Researcher: This site mixes positively charged lysines and arginines with exposed aromatic rings, so a binder faces charged and oily surfaces side by side. The target is an archaeal RNA 2',3'-cyclic phosphodiesterase, and the binder is a helical miniprotein of 65 residues.

The target sequence is: MRMFIAIDIGEREEIVDIEKKLEKIQGKIKLVEPWNVHLTLKFLGETEEELIPKIKEVMEKSVENVSPFSCSLIGIGAFPSMNYVRVIWMGLEDKGETKHIAQRLEEGLEVHGFKRERRKFTPHITIARVKSIKEKQEMKEFLQEHANTSFGKVDVNSIVLKKSELRKEGPVYETLVEVKL

The starting binder is: LNREDLSEDVQKFKYINPKLGRMVELFYMIEKGEAAEAELQALEKTATDEEMDQVLDNSAEVFKL

Predicted structure:
Amino acid sequence: MRMFIAIDIGEREEIVDIEKKLEKIQGKIKLVEPWNVHLTLKFLGETEEELIPKIKEVMEKSVENVSPFSCSLIGIGAFPSMNYVRVIWMGLEDKGETKHIAQRLEEGLEVHGFKRERRKFTPHITIARVKSIKEKQEMKEFLQEHANTSFGKVDVNSIVLKKSELRKEGPVYETLVEVKL
Amino acid sequence: LNREDLSEDVQKFKYINPKLGRMVELFYMIEKGEAAEAELQALEKTATDEEMDQVLDNSAEVFKL
């Protein structure tokens, strides 16, 4: 099973509204379903189901002494760059709680054979995947307009272990474990 | 290329599917400000919709997107 650890954001009016604006840009743009929107803390890759109890234990330790917290959804950006757009993401700001949890997950999972992430953790939320853009200037203007737009706040009360499967329609997700803060 | 800043997951994908793995590598190069767009565009012209889905899905793994 392909597994990852995440914070579910879920369907929100602010995400639905910005995705509707994005949909008007001509190209091959696949919106993430608003109910599937999440913040990835750790990608696990192909993982045996028998490891789930150990992963759950690491997840519980990763949030130890972490109280429920609030995050701000702010800004729209692009990957790999504003001039070559293949993923469109929404930014997330907190007081360091997500980074702290992600670091504990890295440490705790390494003991079970999961490799450390080498890239710096920067919390962000994918809202669209892009195969092509008809008019690059239109996309640039969208990104510039929303670089610092506020999309509200999210209360974080749990982290989840999810499995994913890539289908023709896009990724399909299932929650395997929930660990409350 | 032996880039220490690339994950083993990118290296594994390149081994299984060299074209699609190279495309993921080129995303990384563009993110770092390196010149890679011309090569990436050329590879994308040969890619099917299914191959592009695999590239974007693999990028989600590598880059936590």

Modeller: All the structures and binding effects here are computed, not measured, and may be mistaken. Each design is compared with the incumbent, the best so far. Mutations are always in the binder, and the residues they touch are the target's.

Researcher: What comes of phenylalanine 27 to methionine with alanine 60 to serine?

Modeller: Phe27 rests against the target's Phe79, Pro80 and Arg86, while Ala60 only grazes Arg129. Predicted affinity is higher, and this design becomes the incumbent. Met27 keeps the same neighbours, and Ser60 hydrogen-bonds to Arg129 and meets Val87 and Thr126. The added hydroxyl may explain the gain, though neither mutation is isolated.

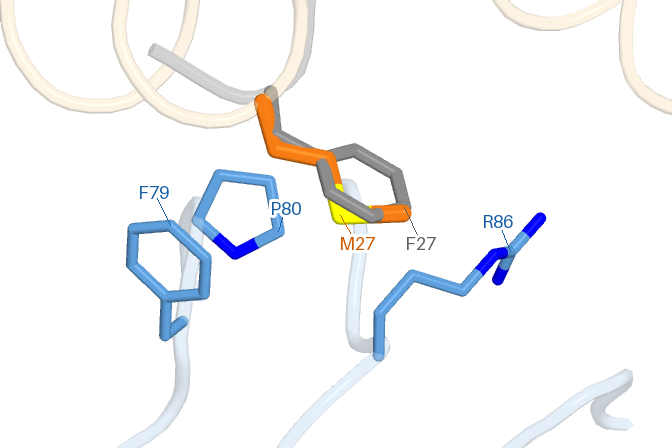
Phenylalanine 27 to methionine, with the old side chain gray, the new one orange, and target Phe79, Pro80 and Arg86 blue. In every panel, a dashed line is a polar contact in that particular model; only those that persist from model to model count as bonds in the text.

Researcher: And glutamate 44 to tyrosine with serine 60 to tryptophan?

Modeller: Glu44 hydrogen-bonds to Tyr84 and forms a salt bridge with Arg86; Ser60 bonds to Arg129. The pair is predicted to be very damaging. Tyr44 hydrogen-bonds to Arg86 but leaves Tyr84, and Trp60 lies against Phe43 instead of serine's partners. Lost charge pairing and excess bulk could both contribute.

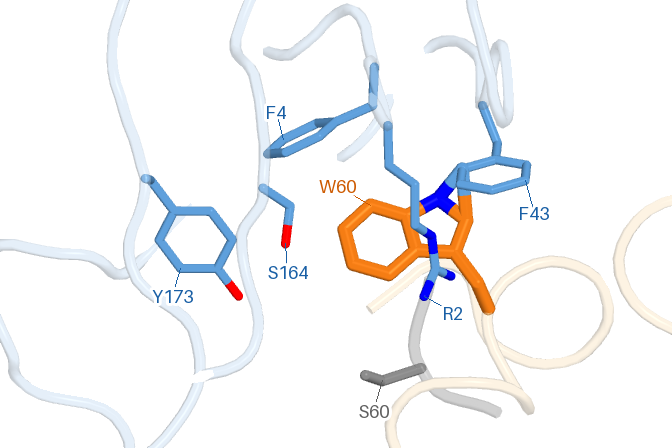
Serine 60 to tryptophan near target Arg2, Phe43 and Tyr173, with the old binder overlaid on the new pose.

Researcher: What about lysine 64 to leucine?

Modeller: Lys64, in the binder's tail, touches Thr40 and Lys42. Predicted affinity hardly changes, so lysine stays. Leu64 contacts His124 instead, perhaps trading one modest contact for another.

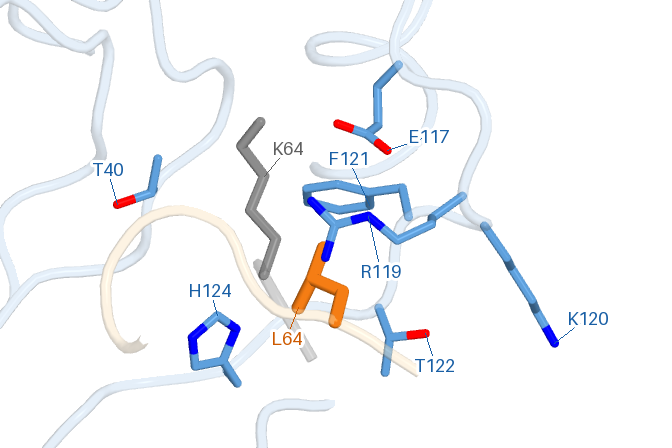
Lysine 64 to leucine near target Thr40 and His124.

Researcher: Glutamate 8 to arginine with glutamate 37 to leucine?

Modeller: Glu8 forms salt bridges with Lys115 and Arg118, and Glu37 leans on Tyr84. This design comes out far behind in the prediction. Leu37 still touches Tyr84, but Arg8 puts a positive charge beside Lys115. Turning attraction into repulsion is the likelier cause, although leucine may contribute.

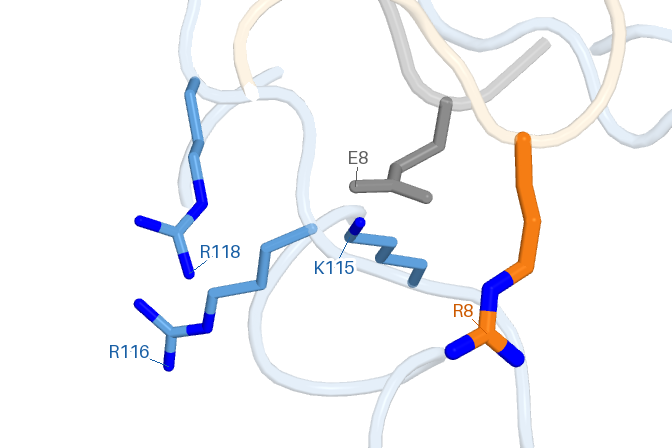
Glutamate 8 to arginine near target Lys115, Arg116 and Arg118.

Researcher: How about aspartate 49 to serine with aspartate 57 to serine?

Modeller: Asp49 pairs with Lys131, while Asp57 pairs with Arg2 and touches Leu166. The mutations are predicted to be harmless, with no gain to carry forward. Ser49 hydrogen-bonds to Lys131 and Ser57 stays against Leu166, suggesting that neither salt bridge is essential.

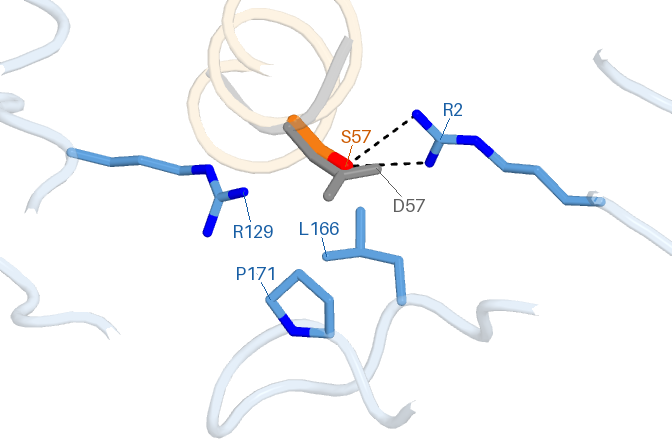
Aspartate 57 to serine near target Arg2 and Leu166.

Researcher: Tyrosine 28 to aspartate with aspartate 57 to tyrosine?

Modeller: Tyr28 lies against Arg119, and Asp57 against Arg2 and Leu166. Predicted affinity is much lower. The binder cannot be placed reliably, so its new contacts and the cause are uncertain.

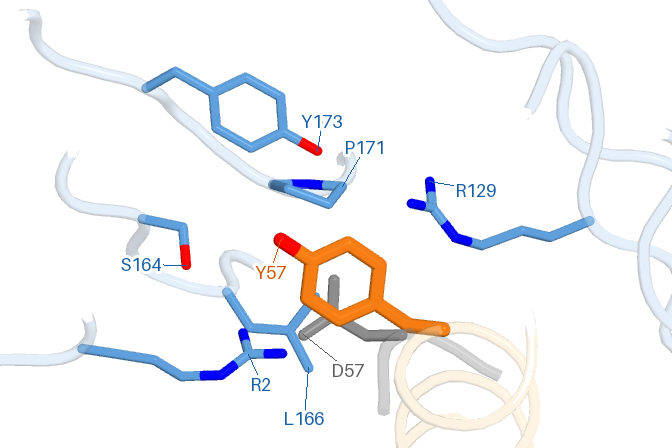
Aspartate 57 to tyrosine near target Arg2 and Leu166, with the variant overlaid on the earlier pose.

Researcher: What of leucine 56 to glutamate with valine 62 to tyrosine?

Modeller: Leu56 nestles against Arg86 and Arg129, and Val62 against Phe43. The combination is predicted to be strongly harmful. The binder shifts: Glu56 forms salt bridges with Arg129 and Lys131, while Tyr62 moves to His124 and makes a backbone hydrogen bond with Thr126. New charge pairs apparently cannot replace the original nonpolar fit.

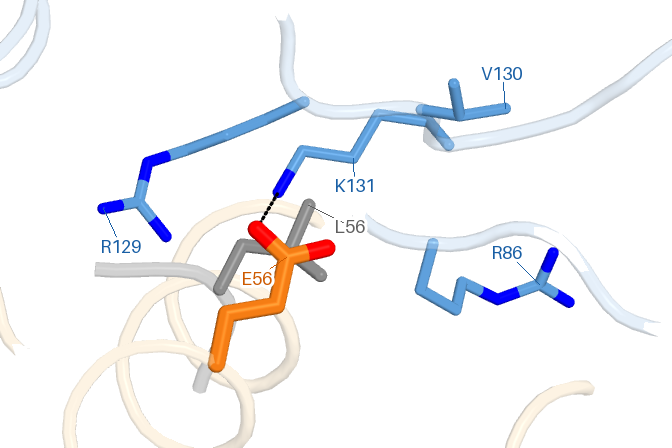
Leucine 56 to glutamate near target Arg86, Arg129 and Lys131.

Researcher: Aspartate 53 to isoleucine with phenylalanine 63 to glutamate?

Modeller: Asp53 pairs with Lys30 and Lys131; Phe63 touches Phe79 and has a backbone hydrogen bond with Arg119. Predicted affinity falls sharply. In a shifted pose, Ile53 meets Leu166 and Pro171, and Glu63 meets Lys120. Losing the salt bridges, the aromatic contact or both could be responsible.

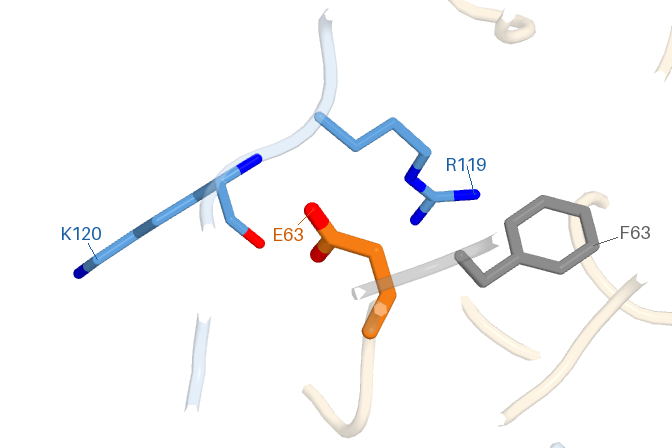
Phenylalanine 63 to glutamate near target Arg119 and Lys120, with the old binder overlaid on the new pose.

Researcher: And phenylalanine 63 to tryptophan with lysine 64 to glutamine?

Modeller: Phe63 sits by Phe79 and Arg119, and Lys64 by Thr40 and Lys42. The design comes out level in the prediction and is not kept. Trp63 reaches Phe79, Trp89 and His124, while Gln64 merely brushes its neighbours. The binder's Asp49 loses its salt bridge to Lys131, so gains and losses may cancel.

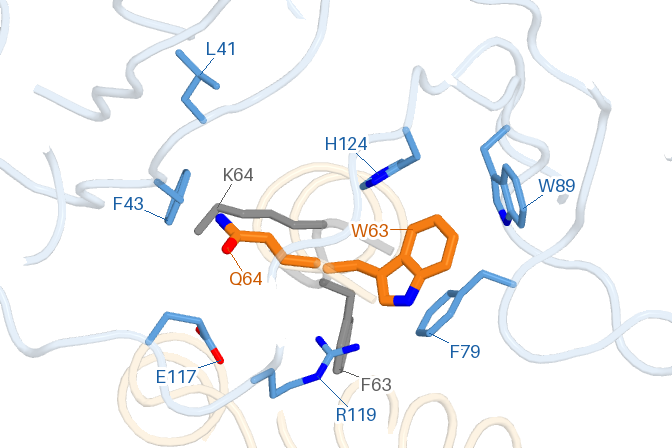
Phenylalanine 63 to tryptophan and lysine 64 to glutamine near target Phe79, Trp89 and His124.

Researcher: Phenylalanine 63 to isoleucine alone?

Modeller: Replacing the ring beside Phe79 is predicted to be tolerated, without displacing the incumbent. Ile63 touches Phe79, Val87 and His124. This position seems to need hydrophobic character more than aromaticity.

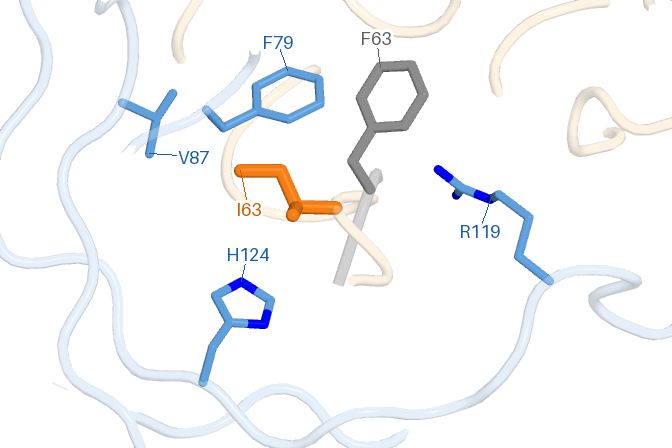
Phenylalanine 63 to isoleucine near target Phe79, Val87 and His124.

Researcher: Leucine 40 to phenylalanine with glutamate 44 to aspartate?

Modeller: Both original residues touch Tyr84, and Glu44 also hydrogen-bonds to it and pairs with Arg86. Predicted affinity is lower. Phe40 remains on Tyr84, but Asp44 retains only the Arg86 salt bridge. Aspartate may be too short to serve both partners, though the binder's Asp53 also loses its bridge to Lys30.

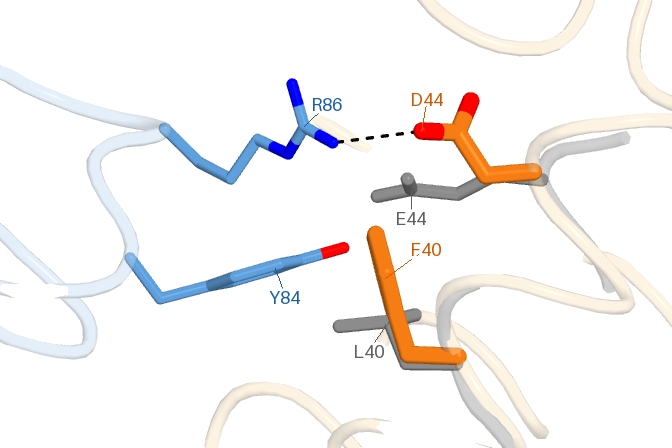
Leucine 40 to phenylalanine and glutamate 44 to aspartate near target Tyr84 and Arg86.

Researcher: What about asparagine 58 to tyrosine with valine 62 to isoleucine?

Modeller: Asn58 scarcely reaches Arg2, and Val62 touches Phe43. The pair is predicted to be advantageous and joins the incumbent. Both new side chains rest on Phe43, probably covering its ring more fully, and the binder's Phe63 gains contacts with Val87 and Trp89. Their separate contributions are unknown.

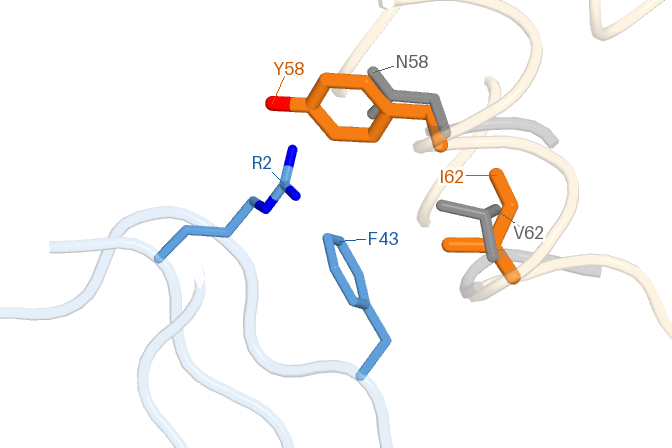
Asparagine 58 to tyrosine and valine 62 to isoleucine near target Arg2 and Phe43.

Researcher: Aspartate 53 to asparagine?

Modeller: Asp53 bridges Lys30 and Lys131. Predicted affinity is about the same, so aspartate remains. Asn53 hydrogen-bonds to Lys131, suggesting that a neutral polar group suffices.

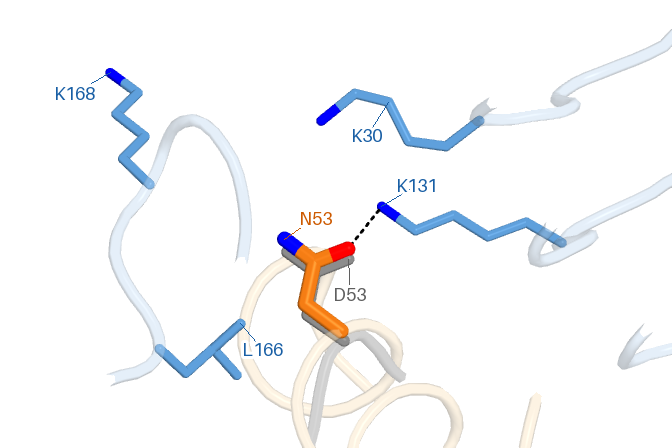
Aspartate 53 to asparagine near target Lys30 and Lys131.

Researcher: Leucine 6 to isoleucine?

Modeller: Leu6 lies in a loop, at the edge of contact with Glu117 and Arg119. The mutation is predicted to be harmless but is not adopted. Ile6 is equally peripheral, which probably explains the indifference.

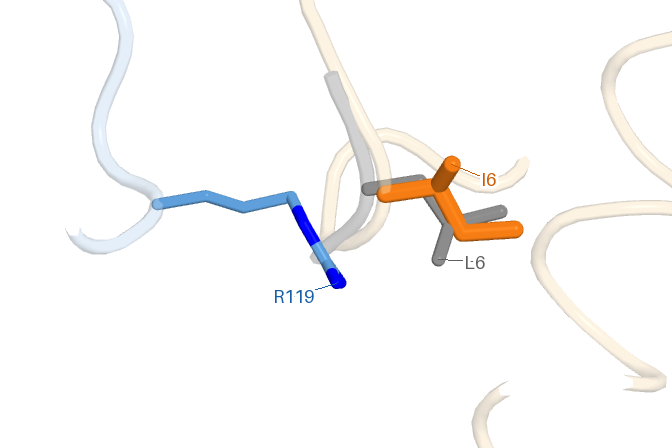
Leucine 6 to isoleucine near target Arg119.

Researcher: How about glutamate 31 to tyrosine with glutamine 41 to asparagine?

Modeller: Glu31 touches Phe79 and Pro80 and pairs with Arg119; Gln41 lies against Tyr84. The prediction is roughly a tie, and the incumbent stands. Tyr31 keeps the packing without the salt bridge, and Asn41 makes a backbone hydrogen bond with Tyr84. New bonds from the binder's Glu61 to Arg2 and Ser164 may compensate.

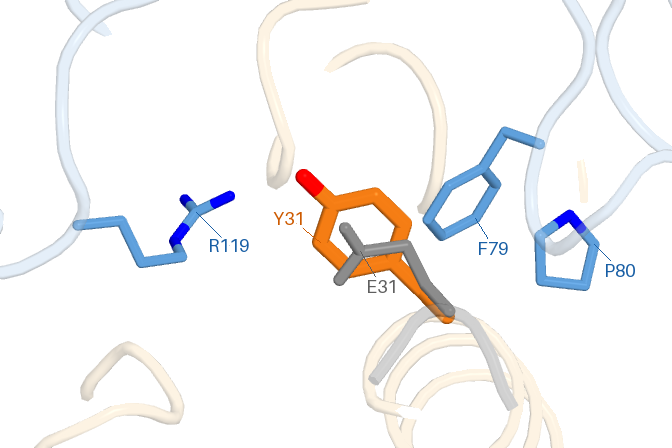
Glutamate 31 to tyrosine near target Phe79, Pro80 and Arg119.

Researcher: Glutamine 54 to tryptophan with aspartate 57 to lysine?

Modeller: Gln54 and Asp57 both touch Leu166, and Asp57 pairs with Arg2. This is predicted to be severely damaging. The binder adopts a different pose, with Trp54 on Phe43 and Lys57 on Phe79. Added bulk, or positive charge facing Arg2, may disfavor the earlier arrangement.

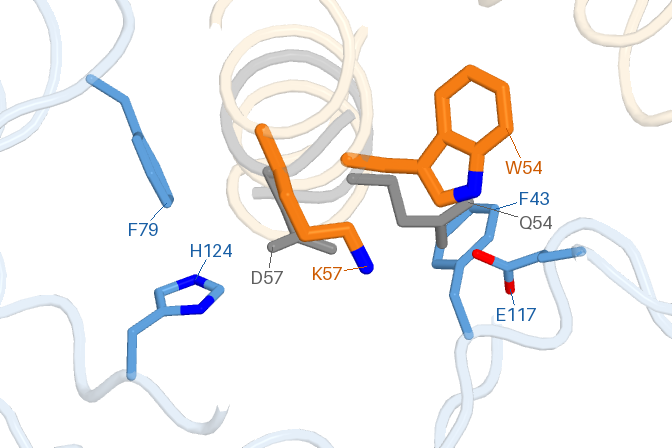
Glutamine 54 to tryptophan and aspartate 57 to lysine near target Phe43 and Phe79, with the old binder overlaid on the new pose.

Researcher: Aspartate 57 to asparagine?

Modeller: This removes the charge beside Arg2 and Leu166 while preserving size. It is predicted to be helpful and is carried forward. Asn57 hydrogen-bonds to Arg2 and still touches Leu166, while the binder's Tyr58 and Glu61 now engage Arg2 too. A neutral amide may let Glu61 take over the salt bridge while supplying a hydrogen bond that serine lacks here.

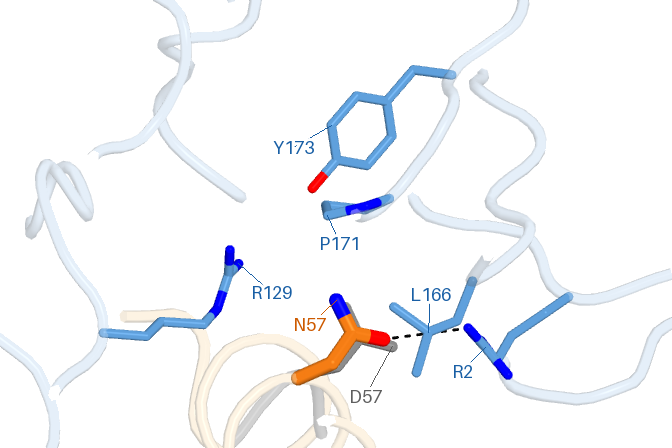
Aspartate 57 to asparagine near target Arg2 and Leu166.

Researcher: And valine 10 to threonine with leucine 56 to phenylalanine?

Modeller: Val10 has no consistent target contact, while Leu56 fits against Arg86, Arg129, Val130 and Lys131. The design comes out far behind in the prediction. Thr10 stays clear of the target and Phe56 keeps leucine's neighbours, so their contacts do not explain it. Elsewhere, bonds to the target's Lys28, Lys30 and Arg2 disappear, perhaps because the ring nudges the helix, though an effect of Thr10 is possible.

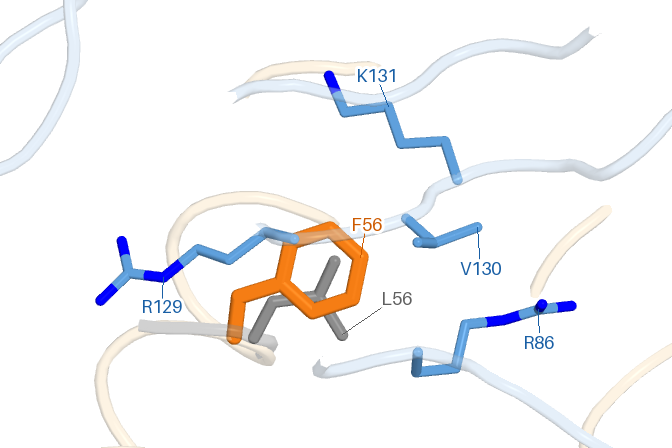
Leucine 56 to phenylalanine near target Arg86, Arg129, Val130 and Lys131.

Researcher: Which design is best overall?

Modeller: The one carrying Met27, Asn57, Tyr58, Ser60 and Ile62. Its predicted affinity is far higher than the starting binder's, and its interface is modelled with confidence.

Its sequence is: LNREDLSEDVQKFKYINPKLGRMVELMYMIEKGEAAEAELQALEKTATDEEMDQVLNYSSEIFKL

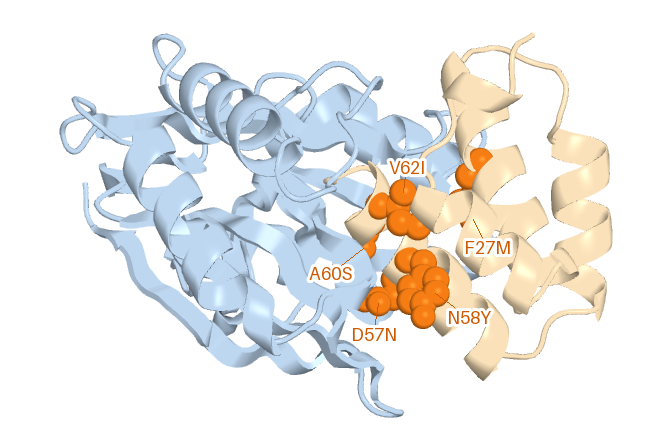
The final complex, with the target pale blue, the binder pale orange and side chains that differ from the start as orange spheres.

Researcher: What does this target want from a binder?

Modeller: The predictions favor an interface carried mainly by the binder's fourth helix. That means leucine at 56 against the target's basic side chains, compact polar residues at 53, 57 and 60, and a hydrophobic residue at 63 against Phe79. Asparagine does best at 57, engaging Arg2 alongside the binder's Tyr58 and Glu61, while isoleucine at 62 covers Phe43. On neighbouring helices, methionine at 27 suits Phe79 and Pro80, and glutamate at 44 reaches both Tyr84 and Arg86.

They disfavor positive charge at binder positions 8 and 57, acids at 56 and 63, large rings at 56, 57 and 60, and losing the bond from 44 to Tyr84, although all these warnings come from paired mutations. Despite the site's positive charge, several salt bridges appear replaceable, and the predictions favor side chains that fit and hydrogen-bond over simply adding acids.